# Substitutions in a minibinder against a DUF6314 protein

The target is a DUF6314 domain-containing protein from Planctomycetia.

Target sequence: MDTNYNLITLWQRLSAVNSLSFESTSKTDASGWSGEGRGQVVVETRDATTILFHELGQWQQNGGKQLAFSNVYRWTALHEVDGLRLEHLRFGSEQPVYLFDLRQNGEATWLSVEPHVCRQDLYAAVMTLTVDELQLRWTIEGPGKDECIDYVYY

Starting binder sequence: MKKASKEVLREVNRIFERNPELYEYDPPLTLFVINLEGTNSDLTIEDLKNLVRMMARRISSPEDFEEVKDIFEELFDFLDEEERRLRR

This is the structural model for those sequences.
Amino acid sequence: MDTNYNLITLWQRLSAVNSLSFESTSKTDASGWSGEGRGQVVVETRDATTILFHELGQWQQNGGKQLAFSNVYRWTALHEVDGLRLEHLRFGSEQPVYLFDLRQNGEATWLSVEPHVCRQDLYAAVMTLTVDELQLRWTIEGPGKDECIDYVYY
Amino acid sequence: MKKASKEVLREVNRIFERNPELYEYDPPLTLFVINLEGTNSDLTIEDLKNLVRMMARRISSPEDFEEVKDIFEELFDFLDEEERRLRR
Repeated sequence: MDTNYNLITLWQRLSAVNSLSFESTSKTDASGWSGEGRGQVVVETRDATTILFHELGQWQQNGGKQLAFSNVYRWTALHEVDGLRLEHLRFGSEQPVYLFDLRQNGEATWLSVEPHVCRQDLYAAVMTLTVDELQLRWTIEGPGKDECIDYVYY
Repeated sequence: MKKASKEVLREVNRIFERNPELYEYDPPLTLFVINLEGTNSDLTIEDLKNLVRMMARRISSPEDFEEVKDIFEELFDFLDEEERRLRR
């Protein structure tokens, strides 16, 4: 079976997402941020190349309380390079925070082109398509931080 | 044991909303502070203090912390006052 995906397939999969789960882990210490989350995604289509992920759910800290969360991400299809652009819209759509572009690297994988630099921290991502899931692994590296957050969108 | 009231949760959310620069230090932290009123479990004043401590611990350097320490002081001052009110 041919498993070579392209941006068109990736975009169709992103546009059909309605749920998420994630698992966060830290290698540096018991920081309190290790845990797992589950939630819903409402996809808002803005135009042919732009969608928003409105994320809402609950995060269960390891050894702690469950907390509600929300996020808004903007995905932009970059068809000319078979890539994606990711932005955070915490401050509204008029003041997007650019994170990084993702470029295809392999049959089912898109990698952040350059890490997002926030203060002393580097954020990078690997997106992987499978038959049933869209997986997004975040890695955060910085002084006192060595963290991994594994999202599954479905 | 003593859960924080909806009004306390709302005020903590409001402090976070007024200080958006706080989110620049640790984007994963924003997963829980935006929607405290939507939390499924009861949160106590101590739970809120622990949340704020975790946020502060994520600040990597003393220089960065100096930029936002007034926000953390406001949060702890508010929570300390609410805790005192519950004891009465």

All structures here are models, and every effect on binding was calculated rather than measured.

## Helix 2 and the long loop

The first mutant, p.Glu24Tyr in the binder's helix 2, left predicted binding about the same. Glu24 had touched target Cys118 and formed a salt bridge with target Arg119. Tyrosine kept the former contact and traded the bridge for contact with target Phe91, perhaps an even exchange. The starting design remained the current lead.

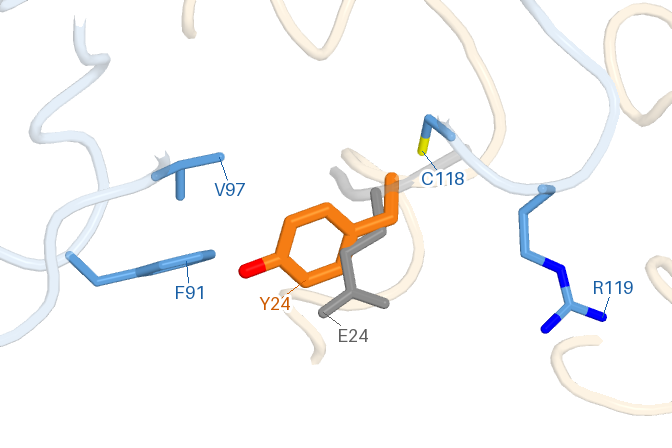
The p.Glu24Tyr site with target Phe91, Val97, Cys118 and Arg119, showing the old side chain in gray, the new one in orange and target residues in blue. Here and below, any dashes link polar atoms that lie close in one sampled model; some don't hold up in repeat predictions, and the text doesn't count them.

In the long loop, p.Gly38Ser also made little computed difference and was set aside. Glycine's backbone hydrogen bond to target Gln58 disappeared and serine only grazed the surface, while binder Asn35 gained a hydrogen bond to target Ser70.

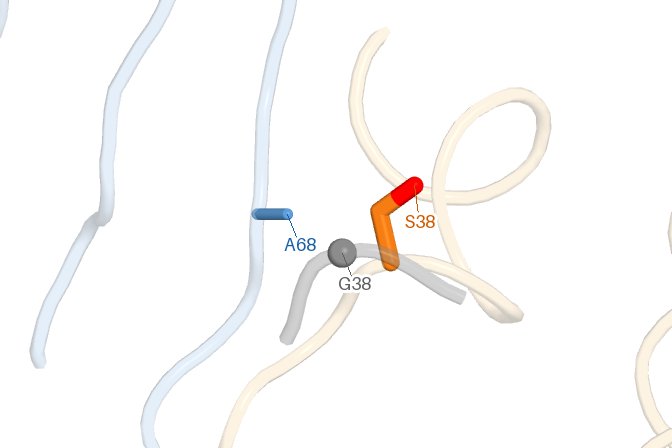
The p.Gly38Ser site beside target Ala68.

Combining p.Pro20Phe, p.Phe32Ile and p.Arg58Lys gave a mutant that scored level with the current lead, which stayed. Position 20 lost touch with target Phe91, and loop position 32 moved from target Trp59 to Phe22 and Phe69. In helix 3, lysine preserved arginine's salt bridge to target Glu147.

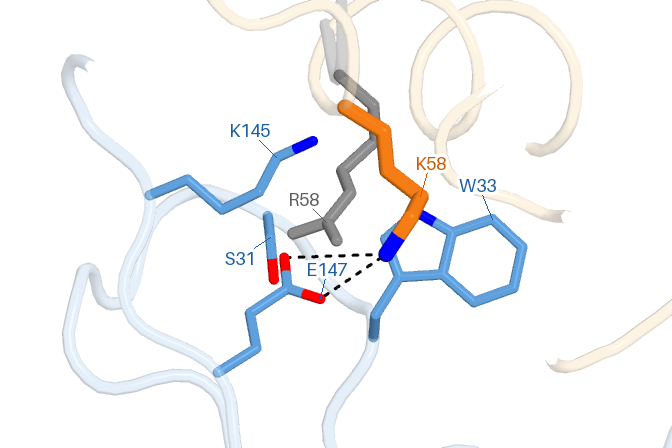
The p.Arg58Lys site with target Ser31, Trp33, Lys145 and Glu147.

With p.Pro27Leu, predicted binding was stronger. Proline had rested against target Tyr123. Leucine kept that contact, reached target Leu99 and made a backbone hydrogen bond to Tyr123. A longer nonpolar side chain and a backbone freed from proline's ring probably suited this hydrophobic patch. This became the current lead.

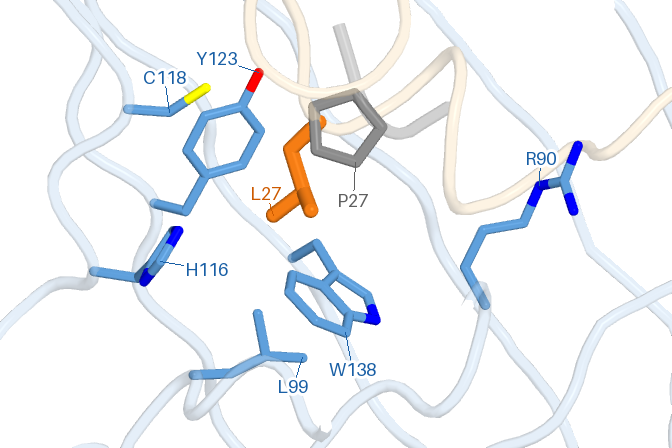
The p.Pro27Leu site among target Leu99, His116, Cys118, Tyr123 and Trp138.

## The loop and the helices around it

The mutant carrying p.Pro20Ala, p.Glu24Ala and p.Ser60Leu was predicted to bind more weakly and was dropped. Ala20 still touched target Phe91, and position 24 lost contacts that were already faint. Leu60 lay against target Pro143 and Gly144 but could not make serine's hydrogen bond to target Asp121. No single substitution could be blamed.

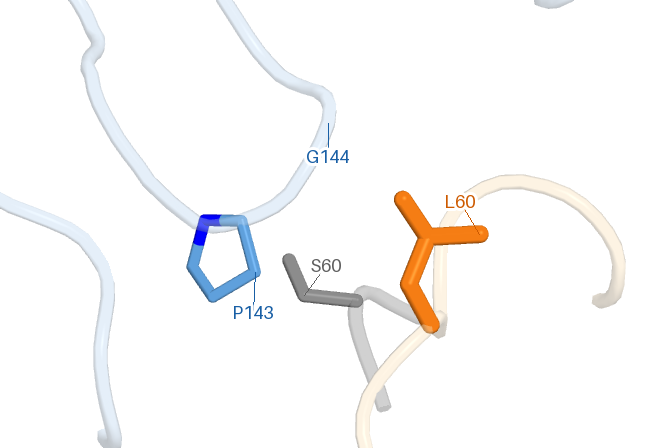
The p.Ser60Leu site near target Pro143 and Gly144, with the old binder laid onto the new pose.

Next, p.Thr39Leu was computed to be unfavorable. Threonine had touched target Leu67 and hydrogen-bonded to the backbone of target Ala68, whereas leucine only leaned on Ala68. Binder Gly38 and Asn40 also lost their bonds to target Gln58. The hydroxyl may have held this stretch against the target's strand, and Thr39 was retained.

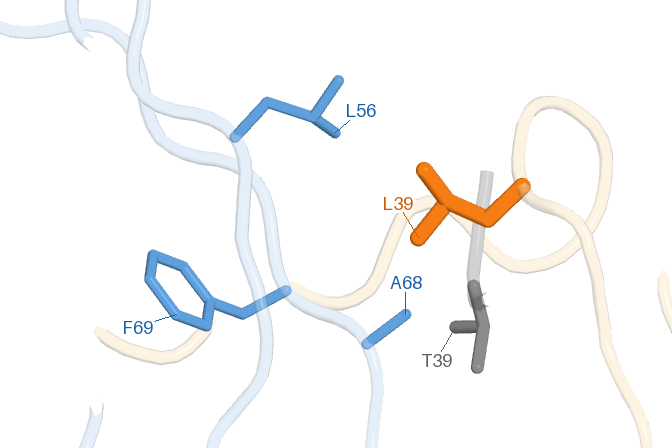
The p.Thr39Leu site near target Leu56, Ala68 and Phe69, with the old binder laid onto the new pose.

Together, p.Thr30Ser, p.Met54Phe and p.Pro62Tyr scored below the current lead and were not kept. Loop position 30 left target His88 for a backbone bond to Arg90. In helix 3, Phe54 kept methionine's contacts with target Gly32 and Trp33 but exchanged Trp59 for Ser31. Tyr62 in helix 4 made new contacts, including a hydrogen bond to target Asp121. These mixed changes did not identify a cause.

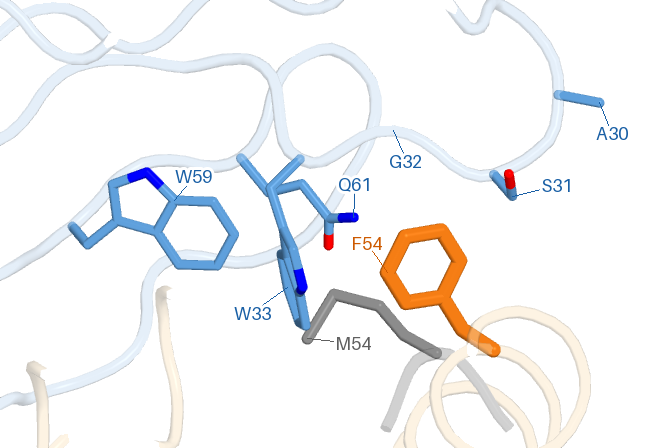
The p.Met54Phe site with target Ser31, Gly32, Trp33 and Trp59.

Predicted binding was weaker with p.Arg58Met. Methionine kept arginine's contacts with target Trp33 and Lys145 but lost the salt bridge to Glu147. The positive charge therefore seemed worth having, even close to the like-charged Lys145. Binder Asp26 also lost its bridge to Lys145, and Arg58 stayed.

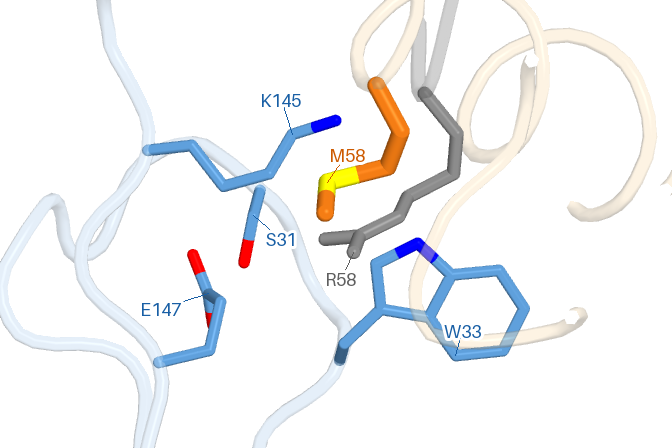
The p.Arg58Met site with target Ser31, Trp33, Lys145 and Glu147.

The substitution p.Gly38Glu was computed to be roughly neutral and was not adopted. Like serine earlier, glutamate gave up the backbone bond to target Gln58 and hardly met the surface, suggesting that this position contributed little.

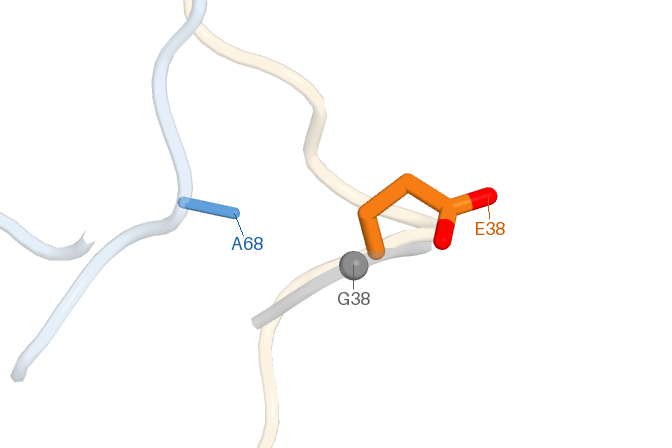
The p.Gly38Glu site beside target Ala68.

For p.Thr30Trp, predicted binding was again essentially unchanged, so threonine stayed. It had touched target His88 and bonded to it through the backbone, while tryptophan found no lasting partner. The contacts did not explain why that loss was tolerated.

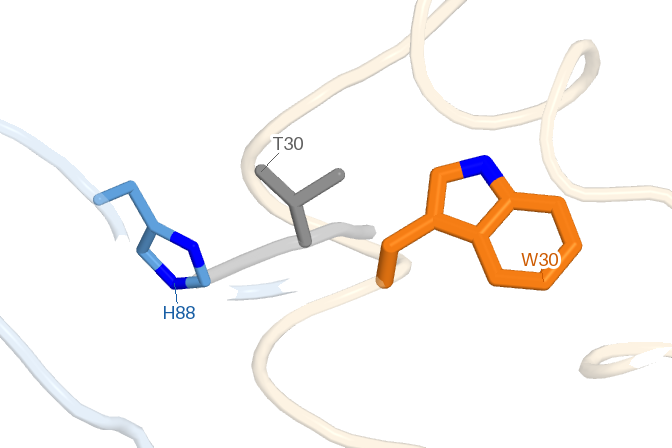
The p.Thr30Trp site beside target His88.

## Around target Trp33

A mutant with p.Pro28Ser, p.Val33Thr and p.Met54Phe was predicted to bind more tightly and became the current lead. Ser28 kept proline's contacts with target Trp33 and Tyr123 and added hydrogen bonds to both. Thr33 preserved valine's backbone pairing with target Ser70, and its hydroxyl allowed a bond to target Arg90. Phe54 again lay against target Ser31, Gly32 and Trp33. The new polar contacts plausibly helped, but no substitution was tested alone, and Phe54 had also appeared in a lower-scoring mutant.

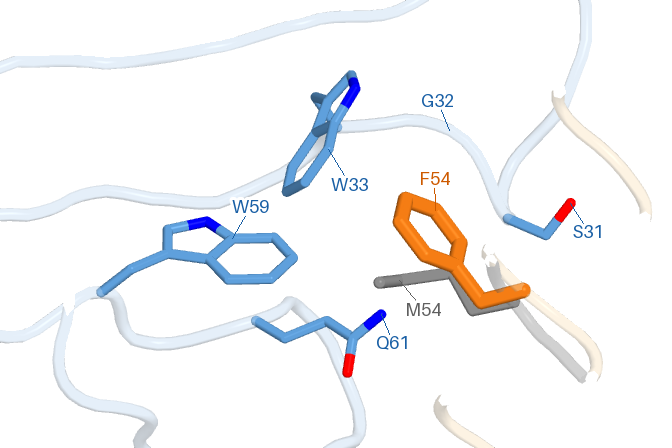
The p.Met54Phe site with target Ser31, Gly32, Trp33, Trp59 and Gln61.

Predicted binding was much weaker with p.Ser41Asp, p.Phe54Tyr and p.Arg58Ser, which were discarded. Asp41 kept serine's bond to the backbone of target Gln66. Tyr54 hydrogen-bonded to target Trp33, while binder Ser28 lost its hold on that residue. Ser58 could not form the salt bridge with target Glu147, echoing the methionine result, although it may account for only part of the drop.

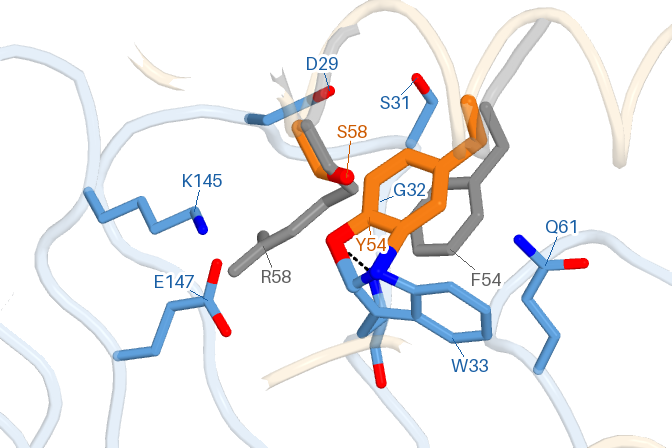
The p.Phe54Tyr and p.Arg58Ser sites with target Gly32, Trp33, Lys145 and Glu147.

On its own, p.Phe32Leu scored above the current lead and replaced it. Phenylalanine had touched target Phe22, Trp33 and Ile149, whereas leucine settled against Trp33, Trp59 and Phe69. Binder Phe54 also reached target Trp59, and Arg58 regained target Trp33. The smaller, flexible side chain may have let the loop and helix 3 fit more closely around these aromatic rings.

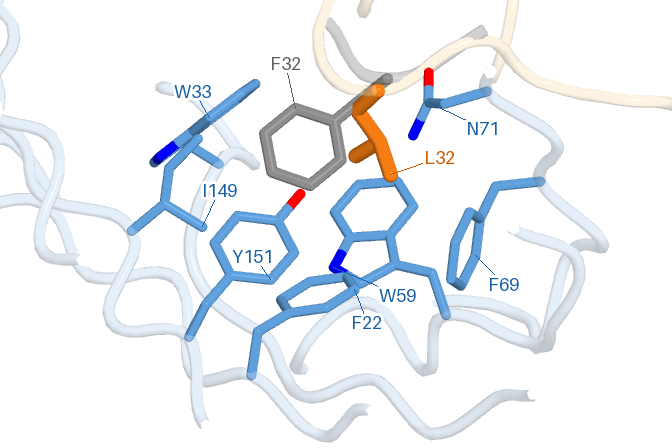
The p.Phe32Leu site among target Phe22, Trp33, Trp59, Phe69 and Ile149.

The combination of p.Ser28Thr, p.Leu43Asn and p.Asp64Ile was computed to be strongly unfavorable and was rejected. Thr28 gained a hydrogen bond to target Glu147 but lost serine's contact and backbone bond with Tyr123. Polar Asn43 only brushed target Lys65 and Leu67, where leucine had nestled. In helix 4, Ile64 gave up the salt bridge to target Arg119. Any of these losses could have mattered.

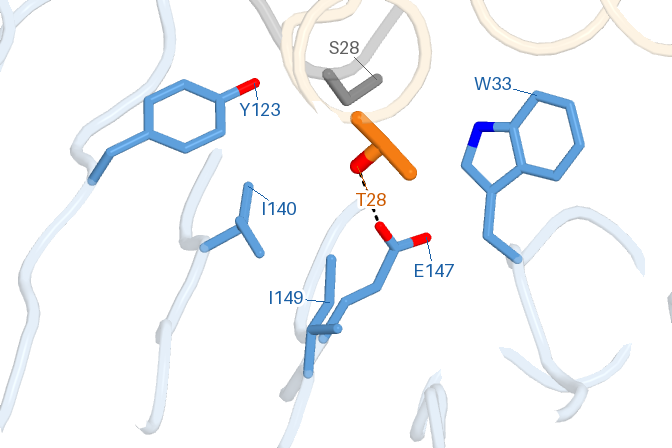
The p.Ser28Thr site with target Trp33, Tyr123, Ile140 and Glu147.

## The middle of the loop and helix 2

The p.Leu31Arg mutant was predicted to bind more weakly, so leucine stayed. Leu31 had sat among target Tyr73, Tyr123 and Trp138, with backbone bonds to Asn71 and Tyr73. Arginine instead lay along target Phe22, Ile149 and Tyr151, hydrogen-bonding to the last. The aromatic pocket probably suited a compact nonpolar group better than a long charged one.

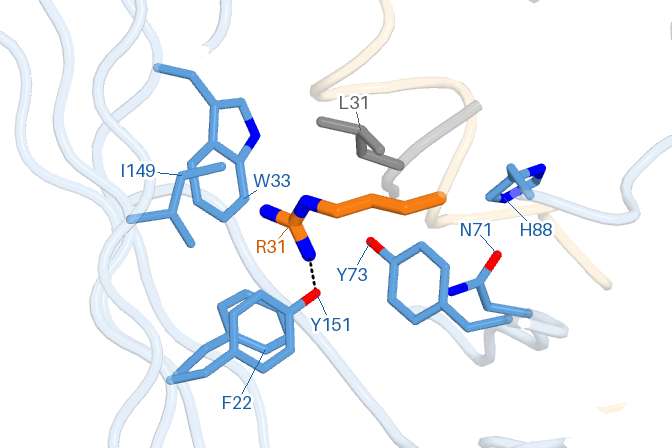
The p.Leu31Arg site with target Phe22, Asn71, Tyr73, Ile149 and Tyr151.

With p.Leu31Ile, p.Ile34Arg and p.Arg58Lys, the design scored far below the current lead, which stood. Ile31 also left the aromatic pocket, moving to target Phe69 and Ser70. Arg34 abandoned isoleucine's contacts with target Trp59 and Leu67 for a bond to the backbone of Arg90. Because Lys58 kept the bridge to target Glu147, the loop substitutions were the likelier cause.

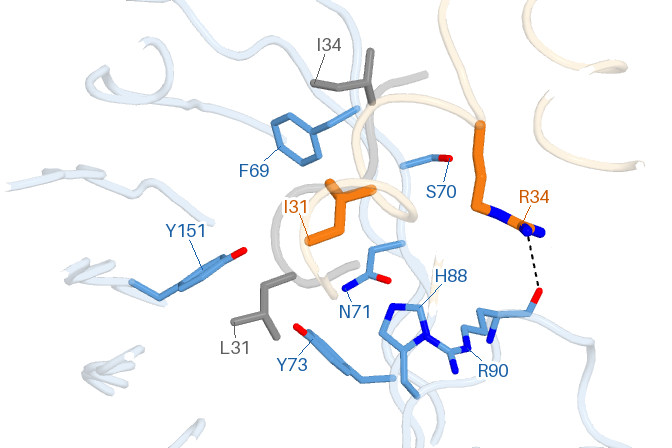
The p.Leu31Ile and p.Ile34Arg sites with target Phe69, Ser70, Tyr73 and Arg90, with the old binder laid onto the new pose.

The mutant with p.Tyr23Arg, p.Leu27Phe and p.Gly38Val was predicted to bind far more weakly and was dropped. Arg23 lost tyrosine's contact with target Phe91 and its hydrogen bond to Arg90, leaving like charges side by side. Phe27 kept leucine's partners and added target His88 and Trp138, while Val38 stayed peripheral. Charge repulsion or crowding by the larger ring may have contributed, but neither was isolated.

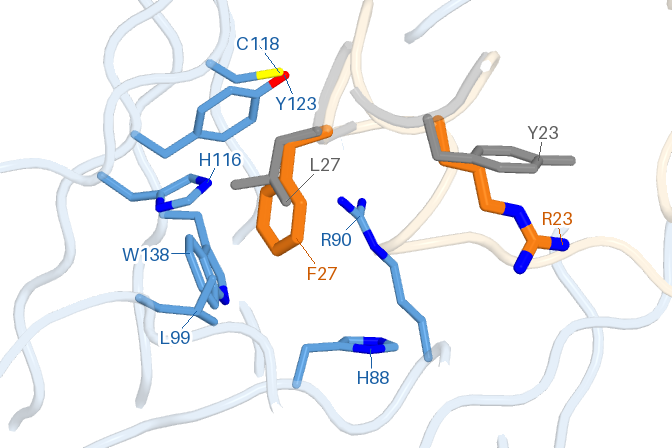
The p.Leu27Phe and p.Tyr23Arg sites with target His88, Arg90, Leu99, Tyr123 and Trp138.

Tested alone, p.Glu24Ala made predicted binding much weaker and was not kept. Glutamate and alanine both merely skimmed target Cys118 and Arg119, although binder Leu29 lost a backbone bond to target Arg90. The contacts did not explain so large an effect, especially as tyrosine had been tolerated here in the starting design.

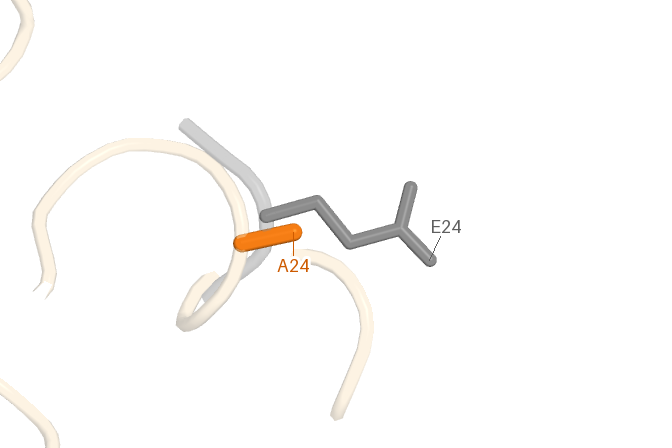
The p.Glu24Ala site, with no target residue close enough to be drawn.

## The interface as a whole

The best design carried p.Pro27Leu, p.Pro28Ser, p.Phe32Leu, p.Val33Thr and p.Met54Phe. It scored far above the start, and its interface was predicted with confidence.

Final binder sequence: MKKASKEVLREVNRIFERNPELYEYDLSLTLLTINLEGTNSDLTIEDLKNLVRFMARRISSPEDFEEVKDIFEELFDFLDEEERRLRR

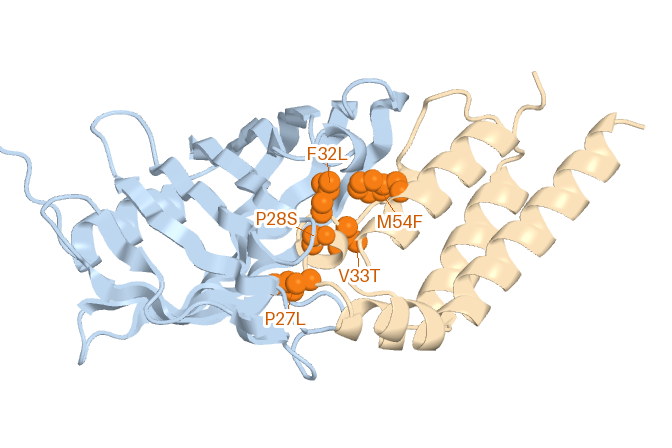
The final complex, with the target in pale blue, the binder in pale orange and side chains that differ from the start as orange spheres.

The predictions favored a binder loop that hydrogen-bonded along the target's strands while placing leucines in hydrophobic patches: Leu27 against target Leu99 and Tyr123, Leu31 among Tyr73, Tyr123 and Trp138, and Leu32 against Trp33, Trp59 and Phe69. Single substitutions also supported a small hydroxyl side chain at binder position 39 and a positive charge at 58, facing target Glu147.

Evidence from combined substitutions was less certain, but pointed to small polar residues at binder positions 28 and 33, nonpolar ones at 34, 43 and 54, Tyr23 beside target Arg90 and Phe91, and Asp64 opposite target Arg119. Position 38 tolerated serine or glutamate, and position 30 tolerated tryptophan, without gain. The models argued against arginine at 31, leucine at 39, an uncharged residue at 58 and, for unclear reasons, alanine at 24.